# Remodelling a Nanobody Paratope against a Microcompartments Protein from *Aminomonas paucivorans*

The surface covered by the nanobody combined the greasy and lysine-rich face of a helix, an adjoining strand, and a mixed patch of hydrophobic and charged residues beyond it. It belonged to a microcompartments protein, one of a family that builds the shells of bacterial protein compartments.

Target sequence: MDKALAVVELISVARGVAAADEMLKGGDVTLHVSCSVCPGKYLIVAGGQVGAVKSALKTGLAAGAEAVTDSLLLPNAHPDLFPALSGATDPGALASLGVVETMSGPAAVEGADAAAKAARVRLLEIRLGRGLGAKALFSFTGDVSEVRTAAKAAENLIAPKGLLVDLTVIPRPHKDLLPFVV

Starting nanobody sequence: QVQLVESGGGLVQAGGSLRLSCAVSGRTSSVAIMGWFRQAPGKEREFVATISLLIDFTLYADSVKGRFTISRDTAKNMVFLQMNSLKIEDTALYYCAVSKTDFINFRNPEIDFDYWGQGTQVTVSS

The two are predicted to dock like this:
Amino acid sequence: MDKALAVVELISVARGVAAADEMLKGGDVTLHVSCSVCPGKYLIVAGGQVGAVKSALKTGLAAGAEAVTDSLLLPNAHPDLFPALSGATDPGALASLGVVETMSGPAAVEGADAAAKAARVRLLEIRLGRGLGAKALFSFTGDVSEVRTAAKAAENLIAPKGLLVDLTVIPRPHKDLLPFVV
Amino acid sequence: QVQLVESGGGLVQAGGSLRLSCAVSGRTSSVAIMGWFRQAPGKEREFVATISLLIDFTLYADSVKGRFTISRDTAKNMVFLQMNSLKIEDTALYYCAVSKTDFINFRNPEIDFDYWGQGTQVTVSS
């Protein structure tokens, strides 16, 4: 059972592949994400027990060296992060919608963790690259007051880092919107 | 909620050594990263060194690699900067800082730090 996540973003795809390999060798972790993102960046998300993830992150940062742009360690990640990263979420009935867009993958993962911990919301997606270039986003649903609380928690962590691109809350999203935002 | 007090600055000849200390008090259990930064007269504050407490990972500015060592004493809630082979260019006001999250911005580490000390002056003479 995975409890921790490590996220590394690199400016070099070749160095990123090497860093991912070193992370796998440095701890008993599962790669949830290991892929290139435009423009020429690489993103790694690894999960596992906290000790393994710490060890993997340390070896990955050493291997990535000057190519690393951002990193994140979540020693106690919210359980909803894992399905949201893989696209295997069950949002239930669509209620109010929150969408947060970030400058980097690590910021989106940290923000999603904070949002899920701050309020009774369900994460819909954490999108890392995939049509966003080097940017990322995450989305969540719940009652409007919960969505606003979750969005504020994420904003408080991300905006001071200068990594918040945009944040929106849609209290009553049109039902035909859902297939395009999950 | 977190207070930082630097000490150990002073005047030293080029080639010499100094050890800076930072005492951290208040709600220290939430501190994830500790760091040293410096500001020379007329220049912007710049990154010197950081240490992630959870993974014991250290990061150094290129200008100090091999000469400076960051370390910590968890029992005393202290962080240190051992500065060897000092150069005139190292003259600056040195700040201790802490971050509450283990998020590392490798290009601009300063932006992630929540609490800052008042600084301690280091002056390197020829």

Both chains were numbered sequentially as shown. In the starting model, CDR2 lay over target residues Lys54, Leu57 and Leu61. CDR3 ran beside the target strand, with backbone hydrogen bonds from binder residues Asp102, Ile104 and Phe106 to target Leu73, Ser71 and Thr69, and reached target Pro106, Glu110 and Lys161. All structures and outcomes described here were computed; no assay was performed, and real binding remains unknown. Each candidate was built on the working design, which it replaced only if predicted to bind better.

1. The first candidate carried F57Y in CDR2 and F103Y in CDR3. Phe57 had packed on target Leu61, and Phe103 on target Asp70, Leu72, Pro106, Ala107, Glu110, Lys161 and Leu163. With F57Y and F103Y, the overall complex was predicted to be more tightly bound, and both were adopted. Tyr57 still covered Leu61, while Tyr103 kept its packing and added hydrogen bonds to target Asp70 and Ser104. The new polar group at 103 may have helped, though the pair was not separated.

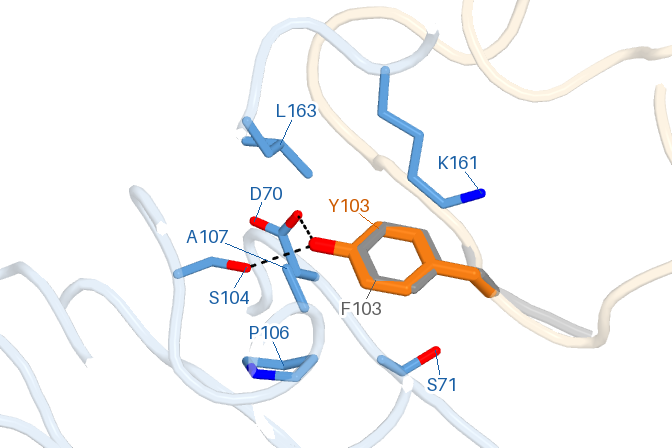
Close-up of F103Y, old side chain in gray and new in orange, near target Asp70, Ser104, Pro106 and Lys161 in blue. These views use one predicted model apiece and draw its polar contacts as dashes; the discussion ignores those that don't recur across predictions.

2. The next mutations were Y57F, I111V and D112S. Tyr57 had packed on target Leu61 and Ile111 on target Lys161, which Asp112 only grazed. Y57F, I111V and D112S, compared with the working design, were predicted to enhance affinity for the target, and all three were carried forward. Phe57 and Val111 kept their partners, whereas Ser112 made no lasting contact. Tyr103 lost its contacts with Ser104, Ala107 and Glu110, so the contacts did not explain the gain.

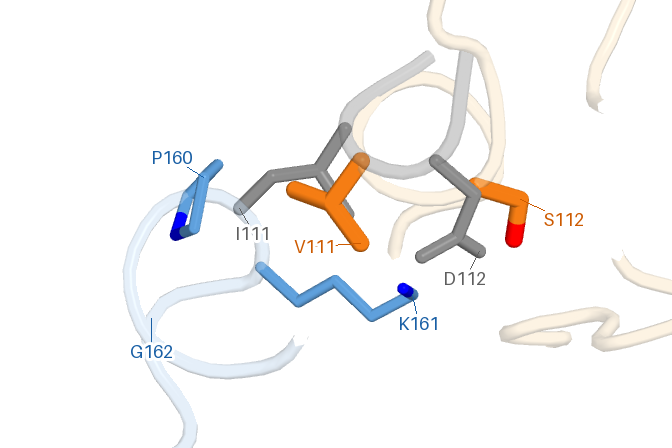
Close-up of I111V and D112S near target Pro160, Lys161 and Gly162.

3. This candidate combined T101S, Y103L and F106Y, all in CDR3. Thr101 had hydrogen-bonded to and packed on target Glu110. Tyr103 had hydrogen-bonded to Asp70 and packed on Asp70, Leu72 and Lys161; Phe106 had packed on Val68, Thr69 and Asp70. The three mutations left the predicted hold of the binder on the target, versus the working design, looser, and none was kept. Ser101 retained its hydrogen bond and Tyr106 gained one to Ser71, but Leu103 lost the one to Asp70. Leucine's lack of a polar group was a plausible contributor.

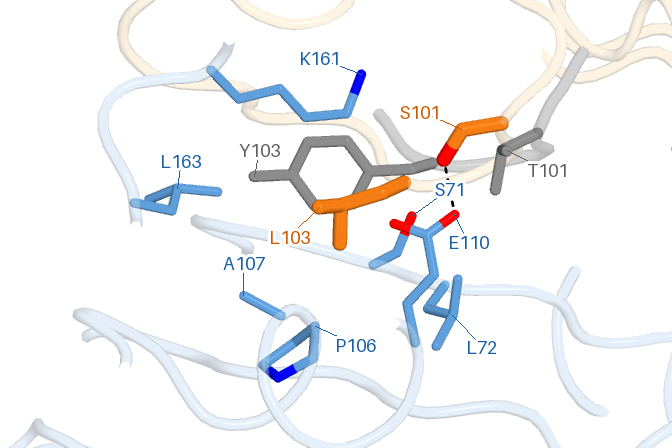
Close-up of Y103L and T101S near target Leu72, Pro106, Glu110 and Lys161.

4. Here Y103W, I104T and N105P were introduced together. Tyr103 had bonded to target Asp70 and packed beside Leu72 and Lys161, Ile104 had paired with Ser71 through the backbone, and Asn105 had made only slight contact with Thr69 and Asp70. It was Y103W, I104T and N105P whose consequences were computed: predicted binding worsened greatly, and the working design stood. Trp103 kept the Asp70 hydrogen bond and packed more widely, and Thr104 kept its backbone pairing. Ile55 lost its backbone hydrogen bond to target Lys58, but this alone hardly accounted for so large a drop.

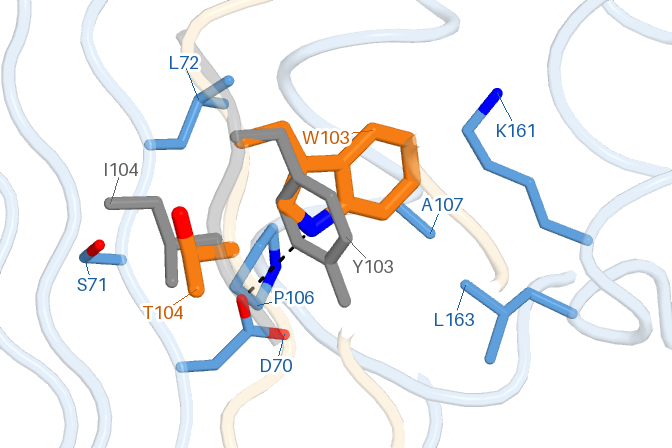
Close-up of Y103W and I104T near target Asp70, Ser71, Leu72 and Lys161.

5. The mutations L54N and Y103G followed. Leu54 had packed on target Lys54, Leu73 and Pro75; Tyr103 had held Asp70 and packed on Leu72 and Lys161. With L54N and Y103G, the overall complex was predicted to be far more loosely bound, and neither was retained. The model gave no reliable placement from which to read new contacts. Glycine had no side chain to replace the tyrosine's contacts, which may have contributed.

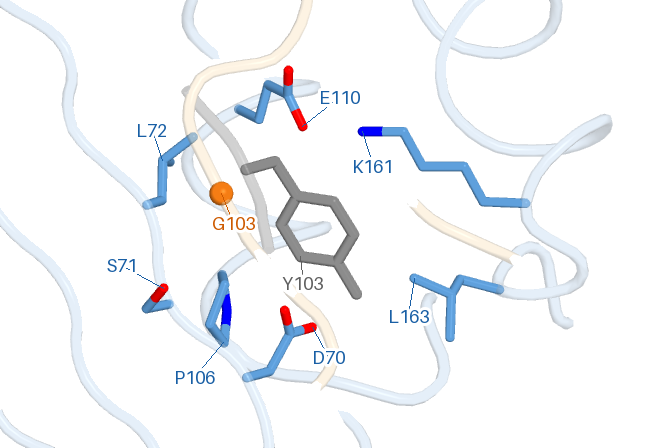
Close-up of Y103G near target Asp70, Leu72, Glu110 and Lys161.

6. This candidate brought I55K, F106A and R107N. Ile55 had packed on target Lys54, Leu57 and Lys58, with a backbone hydrogen bond to Lys58. Phe106 had covered Val68, Thr69 and Asp70, and Arg107 had lightly touched Ile11 and Thr69. I55K, F106A and R107N, compared with the working design, were predicted to reduce affinity for the target severely, and were dropped. The binding arrangement could not be modelled with confidence. Positive charge at 55, close to two target lysines, was probably unfavorable.

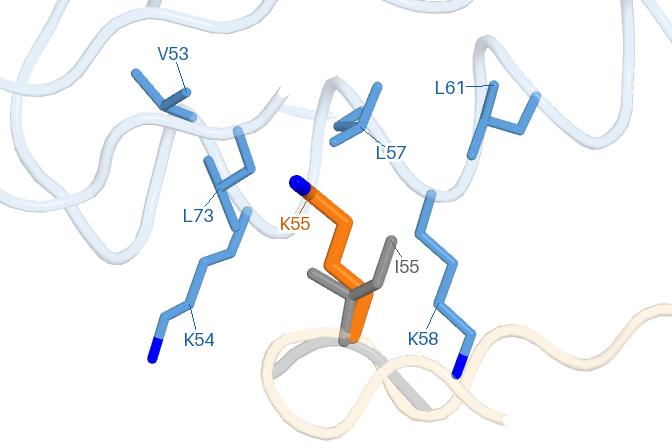
Close-up of I55K, laid onto the earlier design's pose, near target Lys54, Leu57 and Lys58.

7. I55P and Y103N were tested next, replacing the isoleucine over target Lys54, Leu57 and Lys58 and the tyrosine engaged with Asp70, Leu72 and Lys161. They left the predicted hold of the binder on the target, versus the working design, much looser, and were not carried forward. No trustworthy interface emerged. Both replacements were less hydrophobic or bulky than the originals, which may have weakened packing.

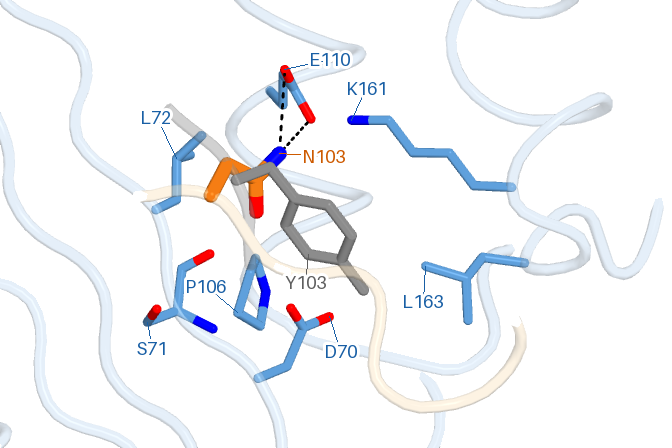
Close-up of Y103N near target Asp70, Leu72, Glu110 and Lys161.

8. The candidate joined L54A in CDR2 to T101S in CDR3. Leu54 had packed on target Lys54, Leu73 and Pro75; Thr101 had both packed on and hydrogen-bonded to Glu110. It was L54A and T101S whose consequences were computed: predicted binding improved, and both entered the working design. Ala54 kept only Lys54, and Ser101 kept its hydrogen bond but not the packing. The smaller side chains were evidently tolerated, but the contacts did not show why the prediction improved.

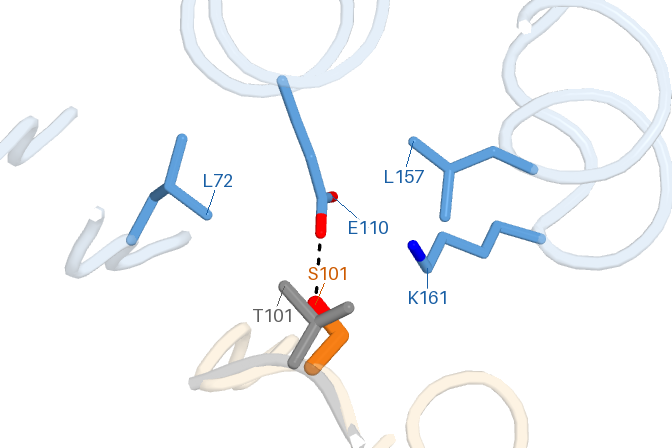
Close-up of T101S near target Leu72, Glu110, Leu157 and Lys161.

9. I55L and F57E altered two CDR2 residues: Ile55, which had packed on target Lys54, Leu57 and Lys58, and Phe57, which had packed on Leu61. With I55L and F57E, the overall complex was predicted to be far more loosely bound, and the working design was unchanged. The binder shifted, neither new residue held a steady contact, and Ala54 lost Lys54. A charged glutamate was probably a poor substitute for phenylalanine against hydrophobic Leu61.

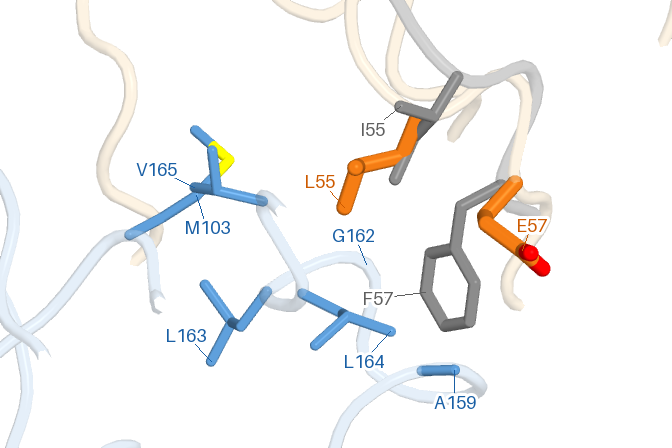
Close-up of I55L and F57E, with the old binder laid onto the new pose, near target Met103, Ala159, Leu163 and Val165.

10. D56K, F57L and Y103M came together. Asp56 had lightly touched target Lys58, Phe57 had packed on Leu61, and Tyr103 had hydrogen-bonded to Asp70 and packed on Asp70 and Lys161. D56K, F57L and Y103M, compared with the working design, were predicted to reduce affinity for the target severely, and were rejected. Leu57 kept Leu61, and Met103 packed on Leu72, Pro106, Ala107, Glu110 and Lys161, but Ile55 lost its backbone hydrogen bond to Lys58. Methionine's inability to replace the tyrosine's hydrogen bond may have mattered.

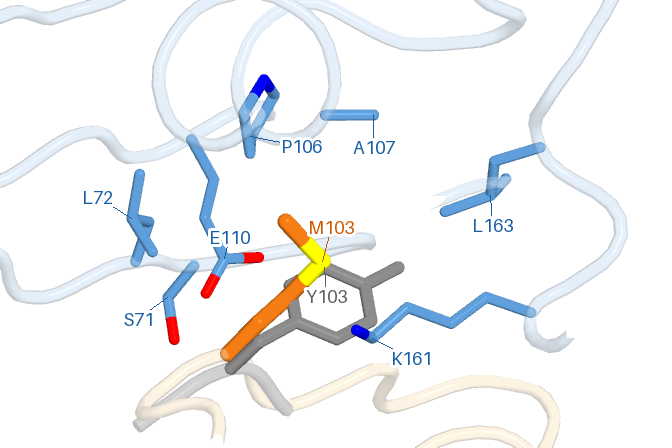
Close-up of Y103M near target Leu72, Pro106, Glu110 and Lys161.

11. This candidate carried A54G, S101A and Y103M. Ala54 had packed on target Lys54, Ser101 had hydrogen-bonded to Glu110, and Tyr103 had joined Asp70 and Lys161. The mutations left the predicted hold of the binder on the target, versus the working design, much looser, and none was adopted. Gly54 and Ala101 made only slight contacts. Met103 packed on Leu72, Pro106, Ala107 and Lys161, and binder Asp114 gained a salt bridge with Lys161. The loss of hydrogen bonds to Asp70 and Glu110 offered a plausible reason.

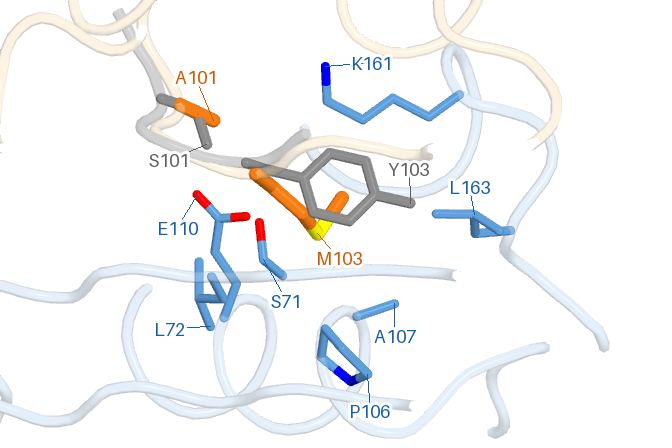
Close-up of Y103M and S101A near target Leu72, Pro106, Glu110 and Lys161.

12. S101N, Y103S and I104T replaced the serine bonded to target Glu110, the tyrosine engaged with Asp70 and Lys161, and the isoleucine paired through its backbone with Ser71. It was S101N, Y103S and I104T whose consequences were computed: predicted binding worsened greatly, and the working design stood. Asn101 touched Glu110 only weakly, Ser103 hydrogen-bonded to Glu110 and Lys161, and Thr104 kept the backbone pairing. Serine's lack of an aromatic ring probably cost packing at 103.

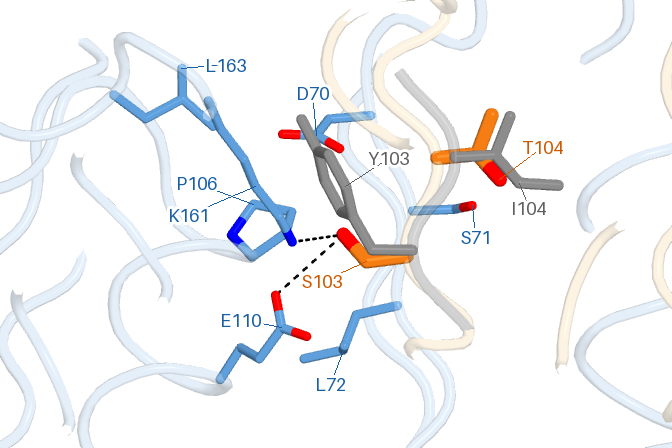
Close-up of Y103S and I104T near target Asp70, Ser71, Glu110 and Lys161.

13. F106W and V111L enlarged two CDR3 side chains. Phe106 had packed on target Leu61, Val68, Thr69 and Asp70 and paired with Thr69 through the backbone; Val111 had packed on Lys161. With F106W and V111L, the overall complex was predicted to be more loosely bound, and neither was kept. All those contacts persisted, and Trp106 added a hydrogen bond to Ser71, so the listed contacts did not explain the loss.

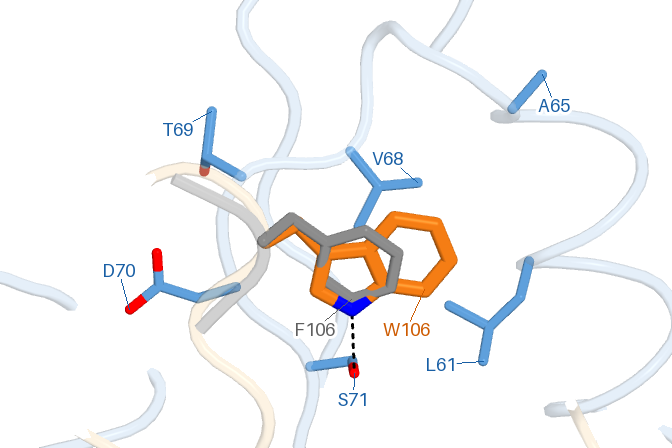
Close-up of F106W near target Leu61, Val68, Thr69 and Ser71.

14. I55V and F57V trimmed the CDR2 residues over target Lys54, Leu57 and Lys58 and over Leu61. I55V and F57V, compared with the working design, were predicted to reduce affinity for the target, and were set aside. Val57 still packed on Leu61, but Val55 kept only Lys54, losing Leu57, Lys58 and the backbone hydrogen bond. Valine's smaller size may have left the helix less well covered.

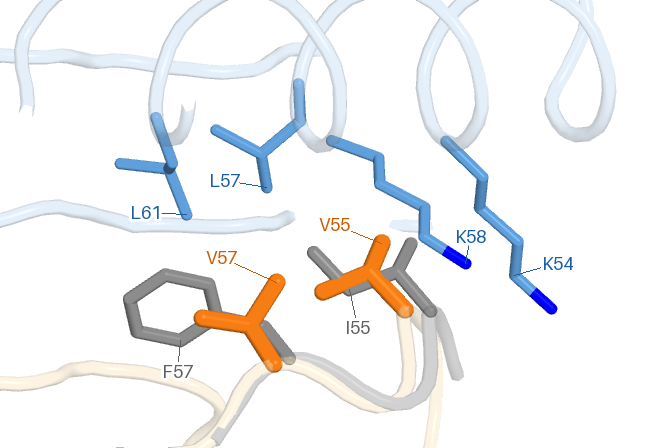
Close-up of I55V and F57V near target Lys54, Leu57, Lys58 and Leu61.

15. F57L and N105G changed the phenylalanine packed on target Leu61 and an asparagine in slight contact with Thr69 and Asp70. They left the predicted hold of the binder on the target, versus the working design, looser, and were not carried forward. Leu57 met Leu61 only lightly, while Gly105 resembled Asn105 in its contacts. Tyr103 gained contacts with Leu72, Ser104 and Ala107, which did not offset the loss. Replacing the larger aromatic ring at 57 was a possible cause.

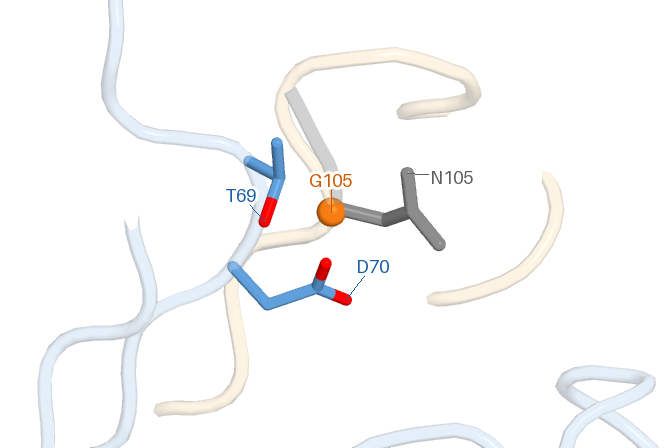
Close-up of N105G near target Thr69 and Asp70.

16. The mutations were D102W, Y103R and V111I. Asp102 had packed on and backbone-paired with target Leu73, Tyr103 had engaged Asp70 and Lys161, and Val111 had packed on Lys161. It was D102W, Y103R and V111I whose consequences were computed: predicted binding worsened greatly, and the working design remained. Trp102 kept its pairing and added Pro75, and Ile111 added Leu163. Arg103 packed on Glu110 but lay near Lys161, where like charges probably repelled.

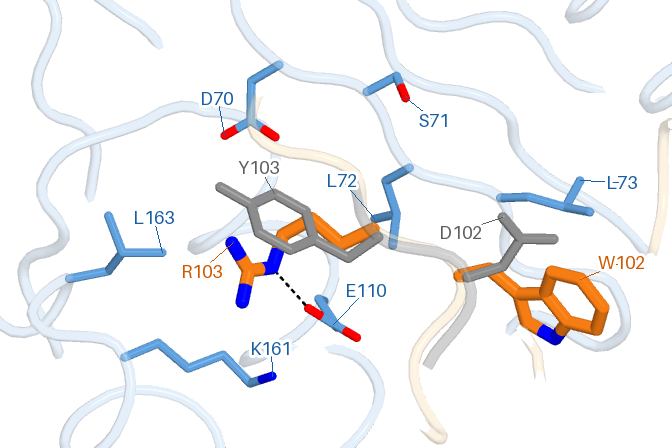
Close-up of Y103R and D102W near target Asp70, Leu73, Glu110 and Lys161.

17. I55F and D56T altered the isoleucine packed on target Lys54, Leu57 and Lys58 and the neighboring aspartate that brushed Lys58. With I55F and D56T, the overall complex was predicted to be far more loosely bound, and both were discarded. The model did not settle on a dependable pose. The larger aromatic ring at 55 may have fitted poorly, but the two effects could not be separated.

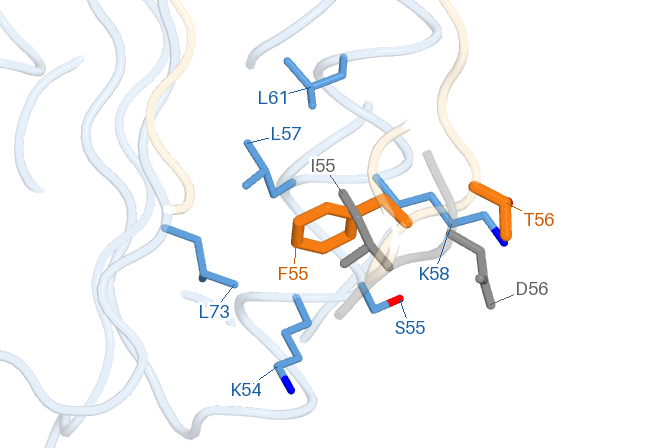
Close-up of I55F and D56T near target Lys54, Leu57, Lys58 and Leu61.

18. I55W, Y103D and F106V changed three contact residues: Ile55 over target Lys54, Leu57 and Lys58; Tyr103 against Asp70 and Lys161; and Phe106 across Leu61, Val68, Thr69 and Asp70. I55W, Y103D and F106V, compared with the working design, were predicted to reduce affinity for the target severely, and were not adopted. Again, no interface could be assigned with confidence. Negative charge at 103, near target Asp70, was a likely liability.

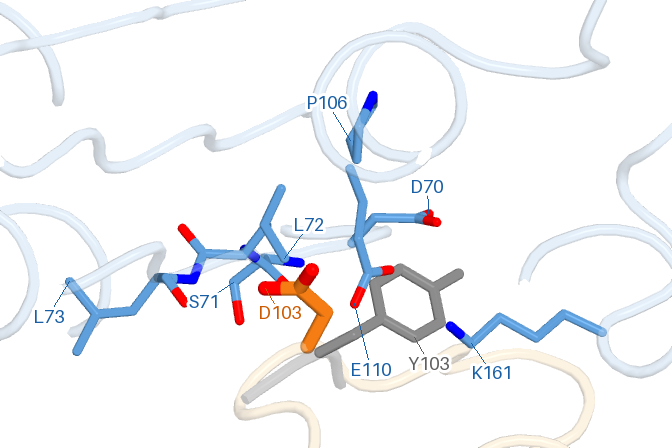
Close-up of Y103D, laid onto the earlier design's pose, near target Asp70, Leu72, Glu110 and Lys161.

The best design overall was therefore the working design established by the eighth candidate. It differed from the start by L54A, T101S, F103Y, I111V and D112S, and was predicted to bind far better.

Final nanobody sequence: QVQLVESGGGLVQAGGSLRLSCAVSGRTSSVAIMGWFRQAPGKEREFVATISLAIDFTLYADSVKGRFTISRDTAKNMVFLQMNSLKIEDTALYYCAVSKSDYINFRNPEVSFDYWGQGTQVTVSS

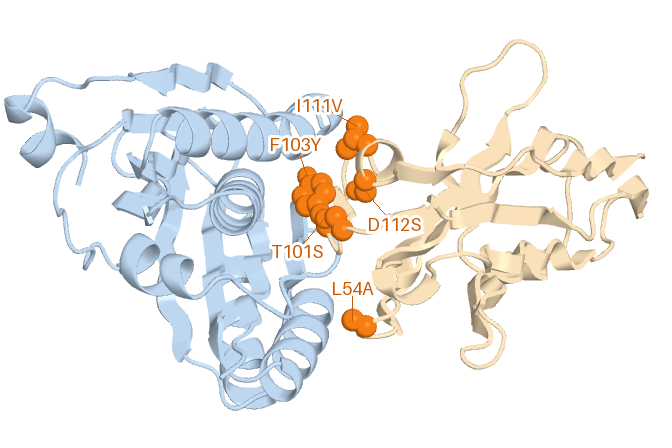
The whole final complex, with the target in pale blue, the binder in pale orange and the side chains that differ from the start as orange spheres.

Taken together, the predictions favored a binder that covered the target's helix with compact hydrophobic side chains and lined its strand with CDR3. Because every candidate combined mutations, these lessons describe patterns rather than isolated effects. At binder position 55, isoleucine suited Lys54, Leu57 and Lys58; smaller, larger, charged and proline replacements all appeared in weaker candidates. Phenylalanine at 57 suited Leu61, with tyrosine also acceptable in one improved candidate. Alanine sufficed at 54.

In CDR3, the predictions favored tyrosine at 103, which combined an aromatic ring with a hydrogen bond to Asp70, and phenylalanine at 106, against Leu61, Val68 and Thr69. A small hydroxyl residue at 101 kept the hydrogen bond to Glu110. Backbone pairing by 102, 104 and 106 with the strand recurred, but did not by itself secure a good prediction. Valine served at 111, and the original negative charge at 112 proved dispensable in combination.

The patterns advised against positive charge near Lys54, Lys58 or Lys161, negative charge near Asp70, and a charged residue against Leu61. They also cautioned against counting contacts alone: tyrosine or tryptophan at 106 gained a hydrogen bond to Ser71, yet both candidates were predicted to bind less well.